# Substitutions in a nanobody against an AMP-binding enzyme C-terminal domain

The target is an AMP-binding enzyme C-terminal domain-containing protein from Gammaproteobacteria.

Target sequence: MQEHPAVLESGVVGLTDEHNLIKPVAYIVLKDGFTPSPELVLELQTFVRENTAPYKYPRRIEFVDALPKTATGKIQRFKLREM

Starting nanobody, numbered sequentially rather than by an antibody scheme: QVQLQESGGGLVQPGGSLRLSCAASGDTSHISVMGWYRQAPGHQRELVAVKSSDDFERYTESVKGRFTISRDNARKMVYLQMNSLKPEDTAVYYCNALRLRATPGYYDFYEYWGQGTQVTVSS

This is the structural model for those sequences.
Amino acid sequence: MQEHPAVLESGVVGLTDEHNLIKPVAYIVLKDGFTPSPELVLELQTFVRENTAPYKYPRRIEFVDALPKTATGKIQRFKLREM
Amino acid sequence: QVQLQESGGGLVQPGGSLRLSCAASGDTSHISVMGWYRQAPGHQRELVAVKSSDDFERYTESVKGRFTISRDNARKMVYLQMNSLKPEDTAVYYCNALRLRATPGYYDFYEYWGQGTQVTVSS
């Protein structure tokens, strides 16, 4: 995901859906000059499907302004799960 | 739920052509992408071609120039025209559909698969 030209940074976490199944959710911060759109989302999803096993395909792509990070810059995946 | 029904598979000689069809039925509103994947014995299922309702298309490298995907959005159909077939194209071909739901701030995907149709290219 992070290797895509439009993606500044990304994080993927498992979240429980309404059926108590854990599903991959990708949080994406876009680079300047890119805007969320259905076309961009489909392009990102297709990119992931070429490079990832099927059980890891994100079931949701969510665009955020920033990922939660520690003071040393590590992504806090626990906080992504709470978003 | 969405049901997908493939047709058009069969046995063909190298260099021949086949056209696969897939019909979507059930709750077909908001199907954003339809496409084709294939799985040969001993291999993982791989992308062949996808087409969105907005004319986005993508092909795996090995089929570019030989295969053409098309959609009839009104009839919820997707087609794969396969030309210049090679023994390496022998596989079960699966229709795939993605339903994209847009919500402010995020996009959800719901995925559906057909049962598959066999394509055999004899050498």

All structures here are computed, so every effect on binding is a prediction and not a measurement.

## The CDR3 and CDR1 contacts

The first mutant, F to L at position 109 in the binder's CDR3, probably binds more strongly. F109 lies against target V41, Q45, R59 and I61 and forms a backbone hydrogen bond with R59. Leucine keeps that bond and trades V41 for R60, while binder L100 picks up V41. The smaller hydrophobic side chain may let the loop settle more closely. This mutant becomes the working design.

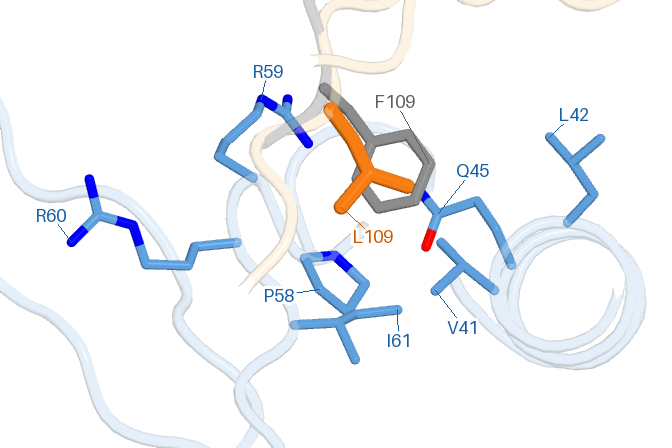
Position 109, F to L, near target V41, Q45, R59, R60 and I61, with the old side chain gray, the new one orange and target residues blue. Here and below, any dashes link polar atoms that lie close in one sampled model; the text follows the consensus of the predictions, so the two can differ.

The next mutant combines V to P at position 33, L to T at 98, L to V at 100 and Y to A at 107. Its interface is plausibly less stable, and it has no reliable modeled placement. In the working design, binder V33 meets target L42, L98 meets R49, and L100 and Y107 both cover P38 and V41. Lost hydrophobic surface is a likely cause, though no single substitution can be blamed.

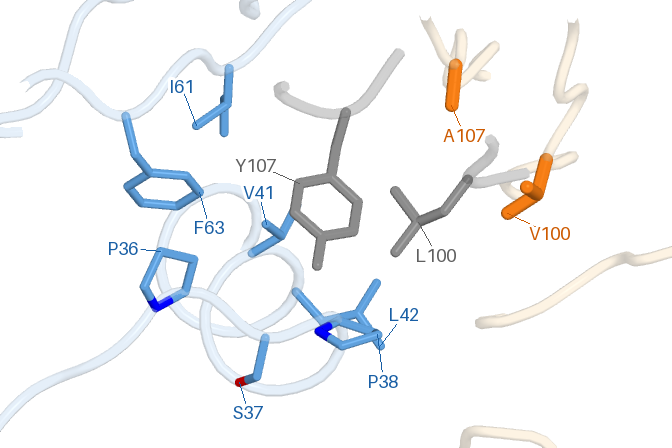
Y to A at position 107 and L to V at 100, laid onto the earlier design's pose, near target P38, V41, L42 and F63.

Here G to L at position 105, in CDR3, is examined. Predicted binding is essentially unaffected by it. The glycine's backbone hydrogen bond to target F63 disappears, and leucine only grazes E62, suggesting that this bond is dispensable. The working design keeps G105.

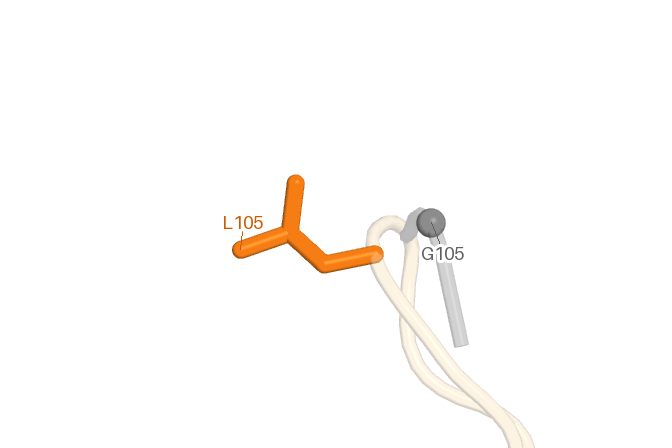
G to L at position 105, with no target residue close enough to be drawn.

For V to L at position 33, in CDR1, the predicted affinity is greatly improved. Valine rests on target L42, whereas leucine only brushes L42 and T46, so the local contacts do not explain the gain. Elsewhere, binder Y37 gains contact with target Y57, L47 with R49, and F56 with E43, while binder E111 leaves Y57. The longer side chain may adjust how the whole nanobody sits. L33 joins L109 in the working design.

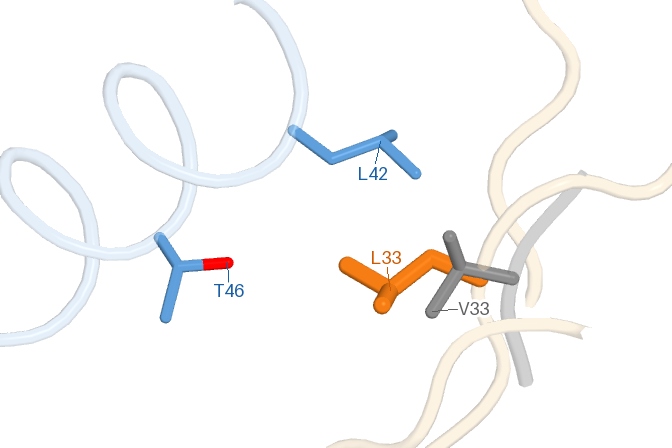
V to L at position 33, beside target L42 and T46.

In the mutant with G to L at position 105, now alongside L33, the binder's modeled hold on the target is about the same. Again the backbone bond to target F63 gives way to a glancing contact with E62. The substitution is not carried forward.

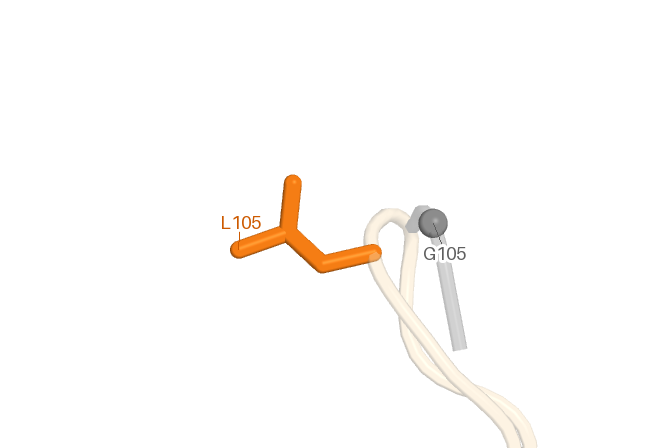
G to L at position 105, with no target residue near enough to appear.

## The site around target V41 and I61

Y to R at position 107, in CDR3, is predicted to be a large regression from the working design. Y107 lies across target S37, P38, V41 and F63, and its backbone hydrogen-bonds to I61. With arginine, the complex cannot be modeled with confidence. A flexible, charged side chain is probably a poor replacement for a ring on this largely nonpolar patch.

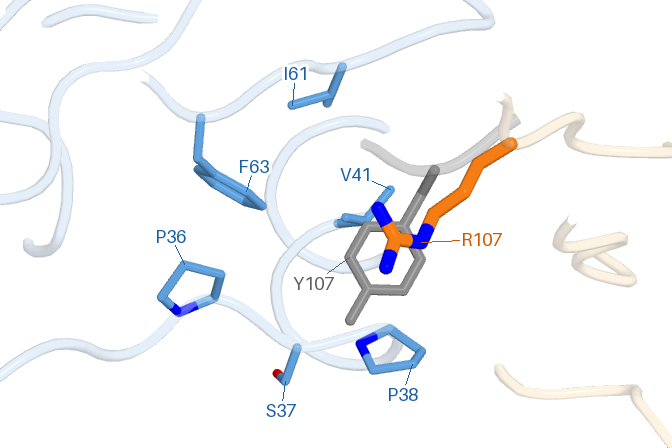
Y to R at position 107, with target S37, P38, V41, I61 and F63.

The mutant carrying F to N at position 56, R to H at 58, G to I at 105 and Y to D at 107 probably binds far less strongly. No dependable arrangement emerges. In the working design's CDR2, F56 contacts target E43 and T46, and R58 forms a salt bridge with E50. Both are altered just as a carboxylate replaces the ring at 107, and the effects cannot be separated.

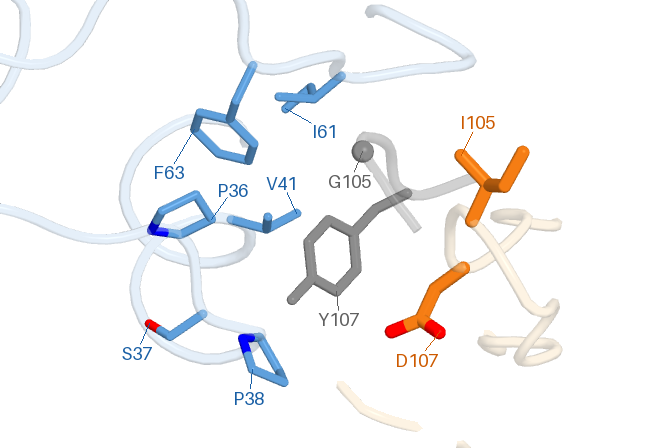
Y to D at position 107 and G to I at 105, laid onto the earlier design's pose, with target P38, V41, I61 and F63.

After Y to V at position 107, the interface is plausibly much less stable. The binder's placement becomes uncertain even though valine is nonpolar. Its short, branched side chain presumably cannot span the target surface from P38 to F63 as tyrosine does.

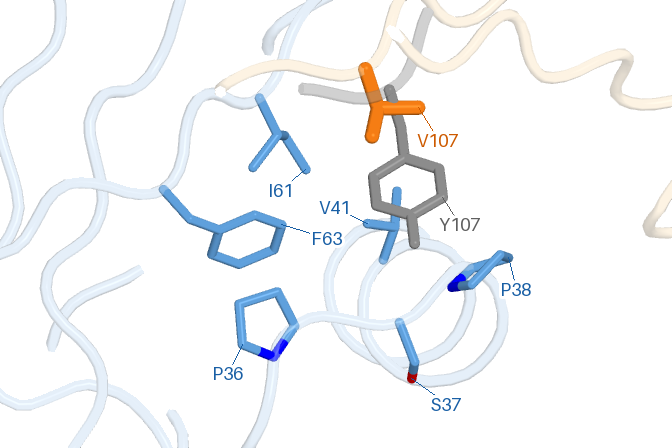
Y to V at position 107, near target P38, V41, I61 and F63.

Here F to Y at position 56, R to P at 58, Y to P at 107 and L to V at 109 are examined together. Predicted binding is sharply diminished, and the nanobody docks differently. Binder Y56 now meets target R81, P58 skims I22, and P107 rests on S10 and V12. Binder V109 contacts target P24 and K56, with a backbone hydrogen bond to K56. Proline has no backbone NH to donate and may disrupt the pairing of 107 with target I61, although this mutant does not isolate that effect.

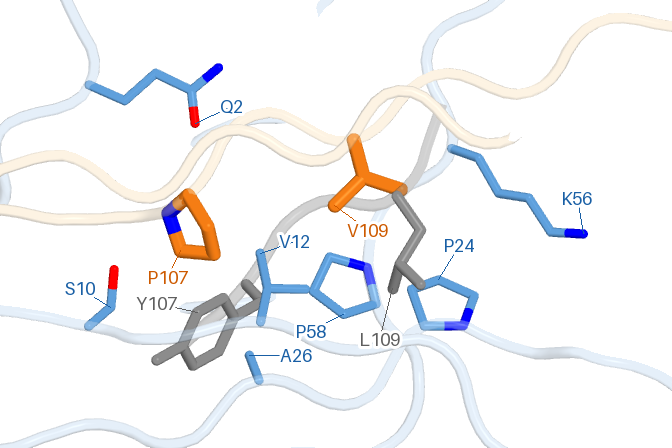
Y to P at position 107 and L to V at 109, with the old binder laid onto the new pose, near target S10, V12, P24 and K56.

For Y to W at position 107, the predicted affinity is compromised. Tryptophan preserves the backbone bond to target I61 and the contacts with S37, V41 and F63, but touches P36 instead of P38. Binder W113 gains target Y57, while binder L47 loses R49. An aromatic ring seems able to maintain the binding mode, though the larger one appears to fit less well. Y107 stays.

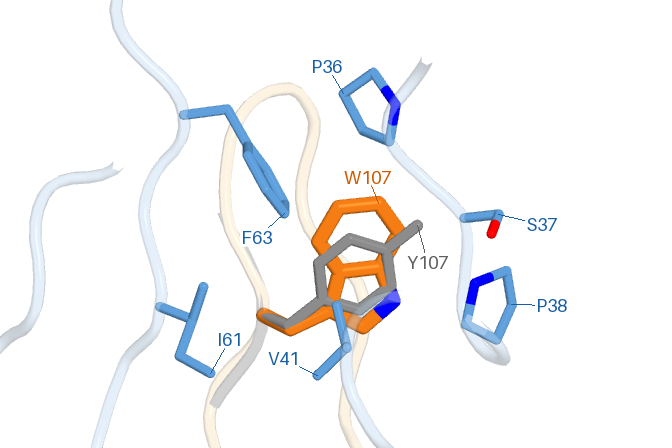
Y to W at position 107, among target P36, S37, P38, V41 and F63.

## The helix face and the adjoining strand

With F to be compared against L through the substitution L to F at position 100, in CDR3, the binder's modeled hold is much weaker. Leucine fits against P38, V41 and L42 on the target helix, and phenylalanine retains only V41 and L42. Binder L33 and L98 gain contact with target L42 and Q45, respectively, but binder S32 loses L42, L47 loses R49 and F56 loses E43. The rigid ring may be too bulky here, shifting neighboring loops.

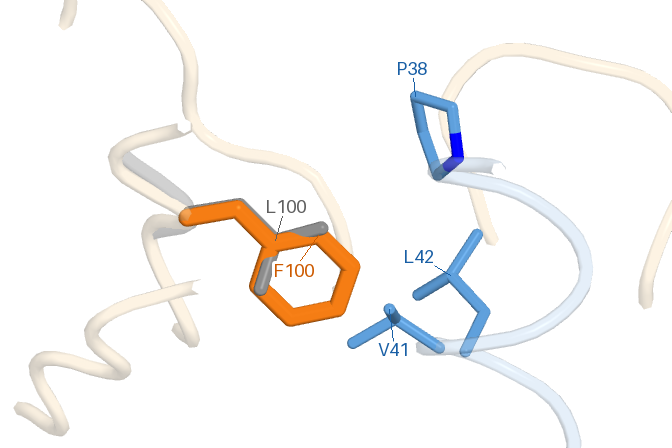
L to F at position 100, against target P38, V41 and L42.

The combination of V to H at position 50, S to Y at 52, N to T at 96 and L to D at 109 is a steep predicted step down from the working design. Its binding mode is unresolved. Beforehand, binder V50 and S52 lightly touch target T46 and L42, and N96 hydrogen-bonds to R49. Crowding from the larger CDR2 residues could contribute, as could a charge at 109 beside target I61.

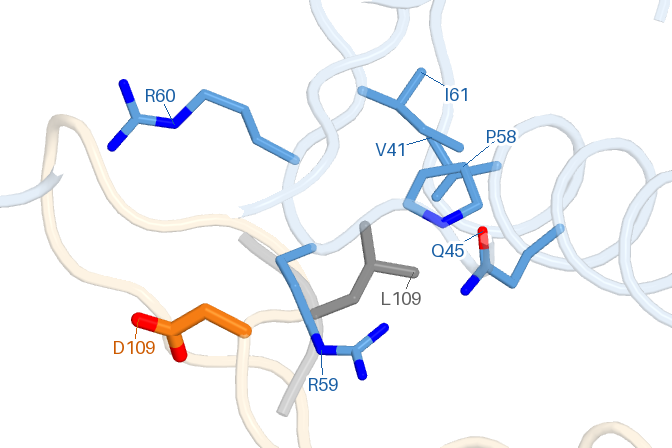
L to D at position 109, laid onto the earlier design's pose, near target Q45, R59, R60 and I61.

The mutant with R to F at position 58, L to F at 100, Y to F at 106 and L to Y at 109 probably binds much less strongly. It cannot be positioned reliably. Phenylalanine at 58 cannot form the salt bridge with target E50, and at 106 it removes a hydroxyl from a side chain lying along target R60 and E62. F100 is already unfavorable alone, so the other substitutions cannot be judged from this result.

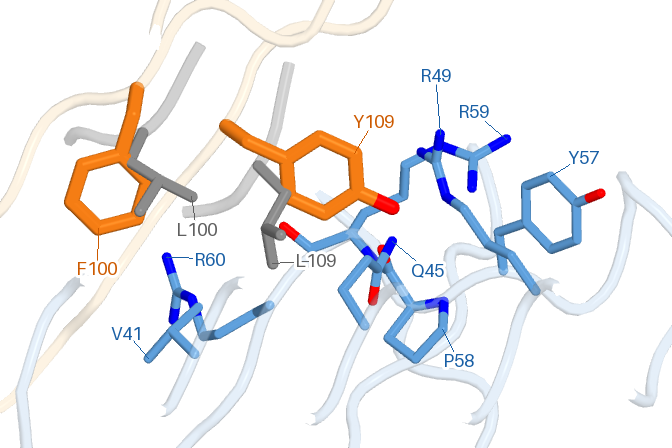
L to Y at position 109 and L to F at 100, laid onto the earlier design's pose, near target V41, Q45, R59 and R60.

Following Y to I at position 107, the interface is plausibly far less stable. As with valine, no trustworthy complex is obtained. Hydrophobicity alone appears insufficient on target P38, V41 and F63, where a broad, flat ring seems to matter.

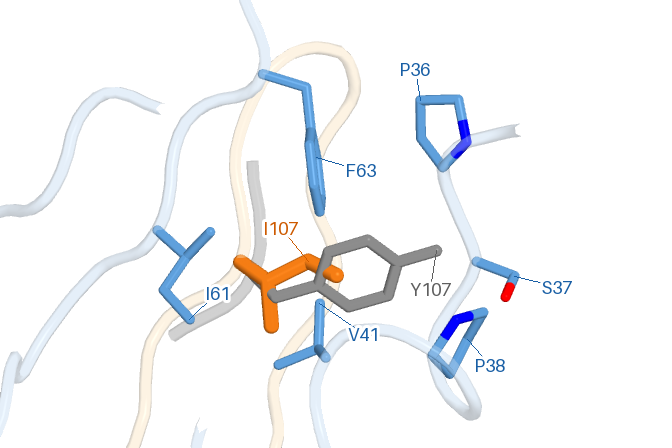
Y to I at position 107, with target P38, V41, I61 and F63.

## The contacts around target R49 and E50

Here S to A at position 32, G to L at 105, L to F at 109 and E to D at 111 are examined. Predicted binding is enhanced by the set. Binder A32 stays on target L42, and L105 brushes E62 and F63 without the glycine's backbone bond. F109 regains target V41 in place of R60 and keeps its backbone bond to R59. The shorter D111 retains the salt bridge with target R49 but not that with R59. Binder L98 gains R49, while N96 loses its hydrogen bond to R49 and L100 leaves L42.

These exchanges offer no clear explanation, and no substitution can take the credit alone. Because leucine is favored at 109 in the starting design, the preference there may depend on its neighbors. All four substitutions enter the working design.

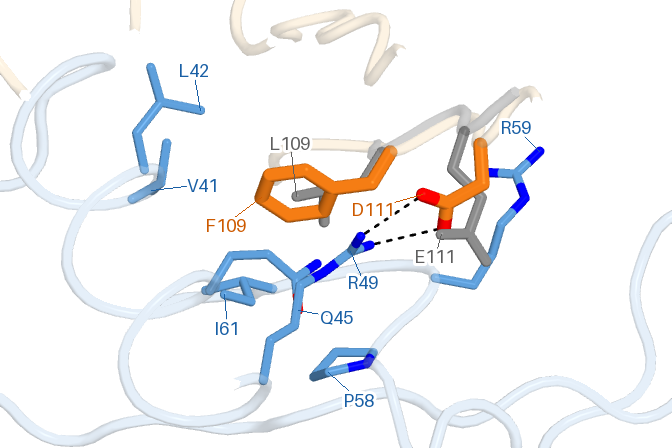
L to F at position 109 and E to D at 111, with target V41, Q45, R49, R59 and I61.

For R to H at position 58, in CDR2, the predicted affinity is reduced. Arginine lies against target T46 and E50 and forms a salt bridge with E50. Histidine keeps T46 but offers E50 only a hydrogen bond, and binder T60 adds another. These apparently do not make up for the long, positively charged side chain, so R58 is retained.

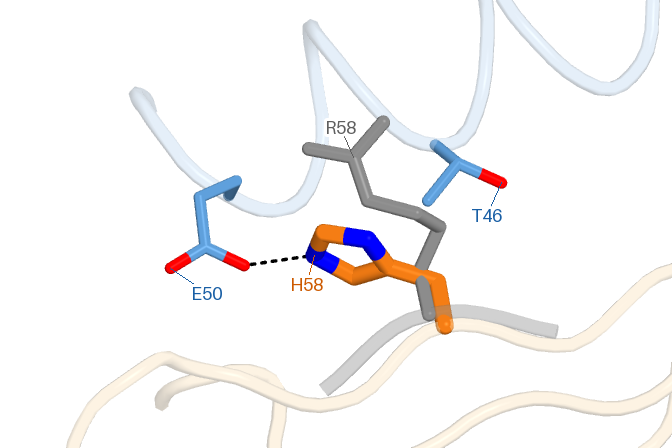
R to H at position 58, beside target T46 and E50.

## The resulting interface

The best design overall carries S to A at position 32, V to L at 33, G to L at 105 and E to D at 111, with position 109 back at its original F. It is predicted to bind far better than the start, and its interface is modeled with confidence.

Final sequence: QVQLQESGGGLVQPGGSLRLSCAASGDTSHIALMGWYRQAPGHQRELVAVKSSDDFERYTESVKGRFTISRDNARKMVYLQMNSLKPEDTAVYYCNALRLRATPLYYDFYDYWGQGTQVTVSS

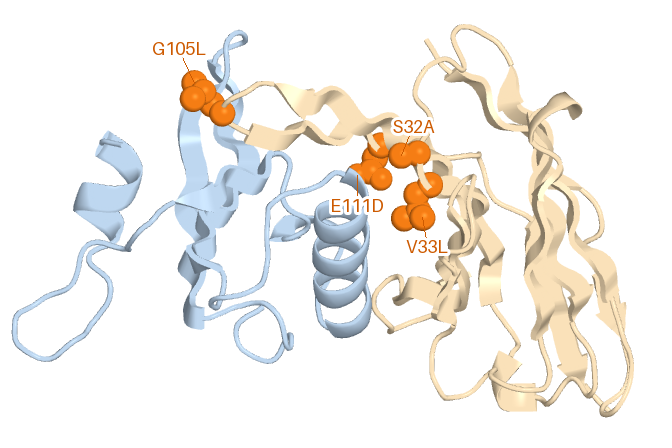
The whole final complex, with the target pale blue, the binder pale orange and side chains that differ from the start as orange spheres.

The predictions favor a CDR3 that covers the target's nonpolar patch while binder positions 107 and 109 form backbone hydrogen bonds with target I61 and R59. Position 107 does best as tyrosine, spanning target P38, V41 and F63. Position 100 prefers leucine to phenylalanine, and 109 suits leucine or phenylalanine, depending on context. In CDR1, leucine at 33 is strongly favored over valine, whereas position 105 tolerates either glycine or leucine.

Around this core, the models favor complementary charges, most directly binder R58 against target E50. The best design also pairs binder D108 with target R60 and D111 with R49, and rests F56 on E43 and T46, although none of these is tested alone. The predictions argue against arginine, branched aliphatic residues or tryptophan at 107, a bulky ring at 100, and giving up the salt bridge at 58.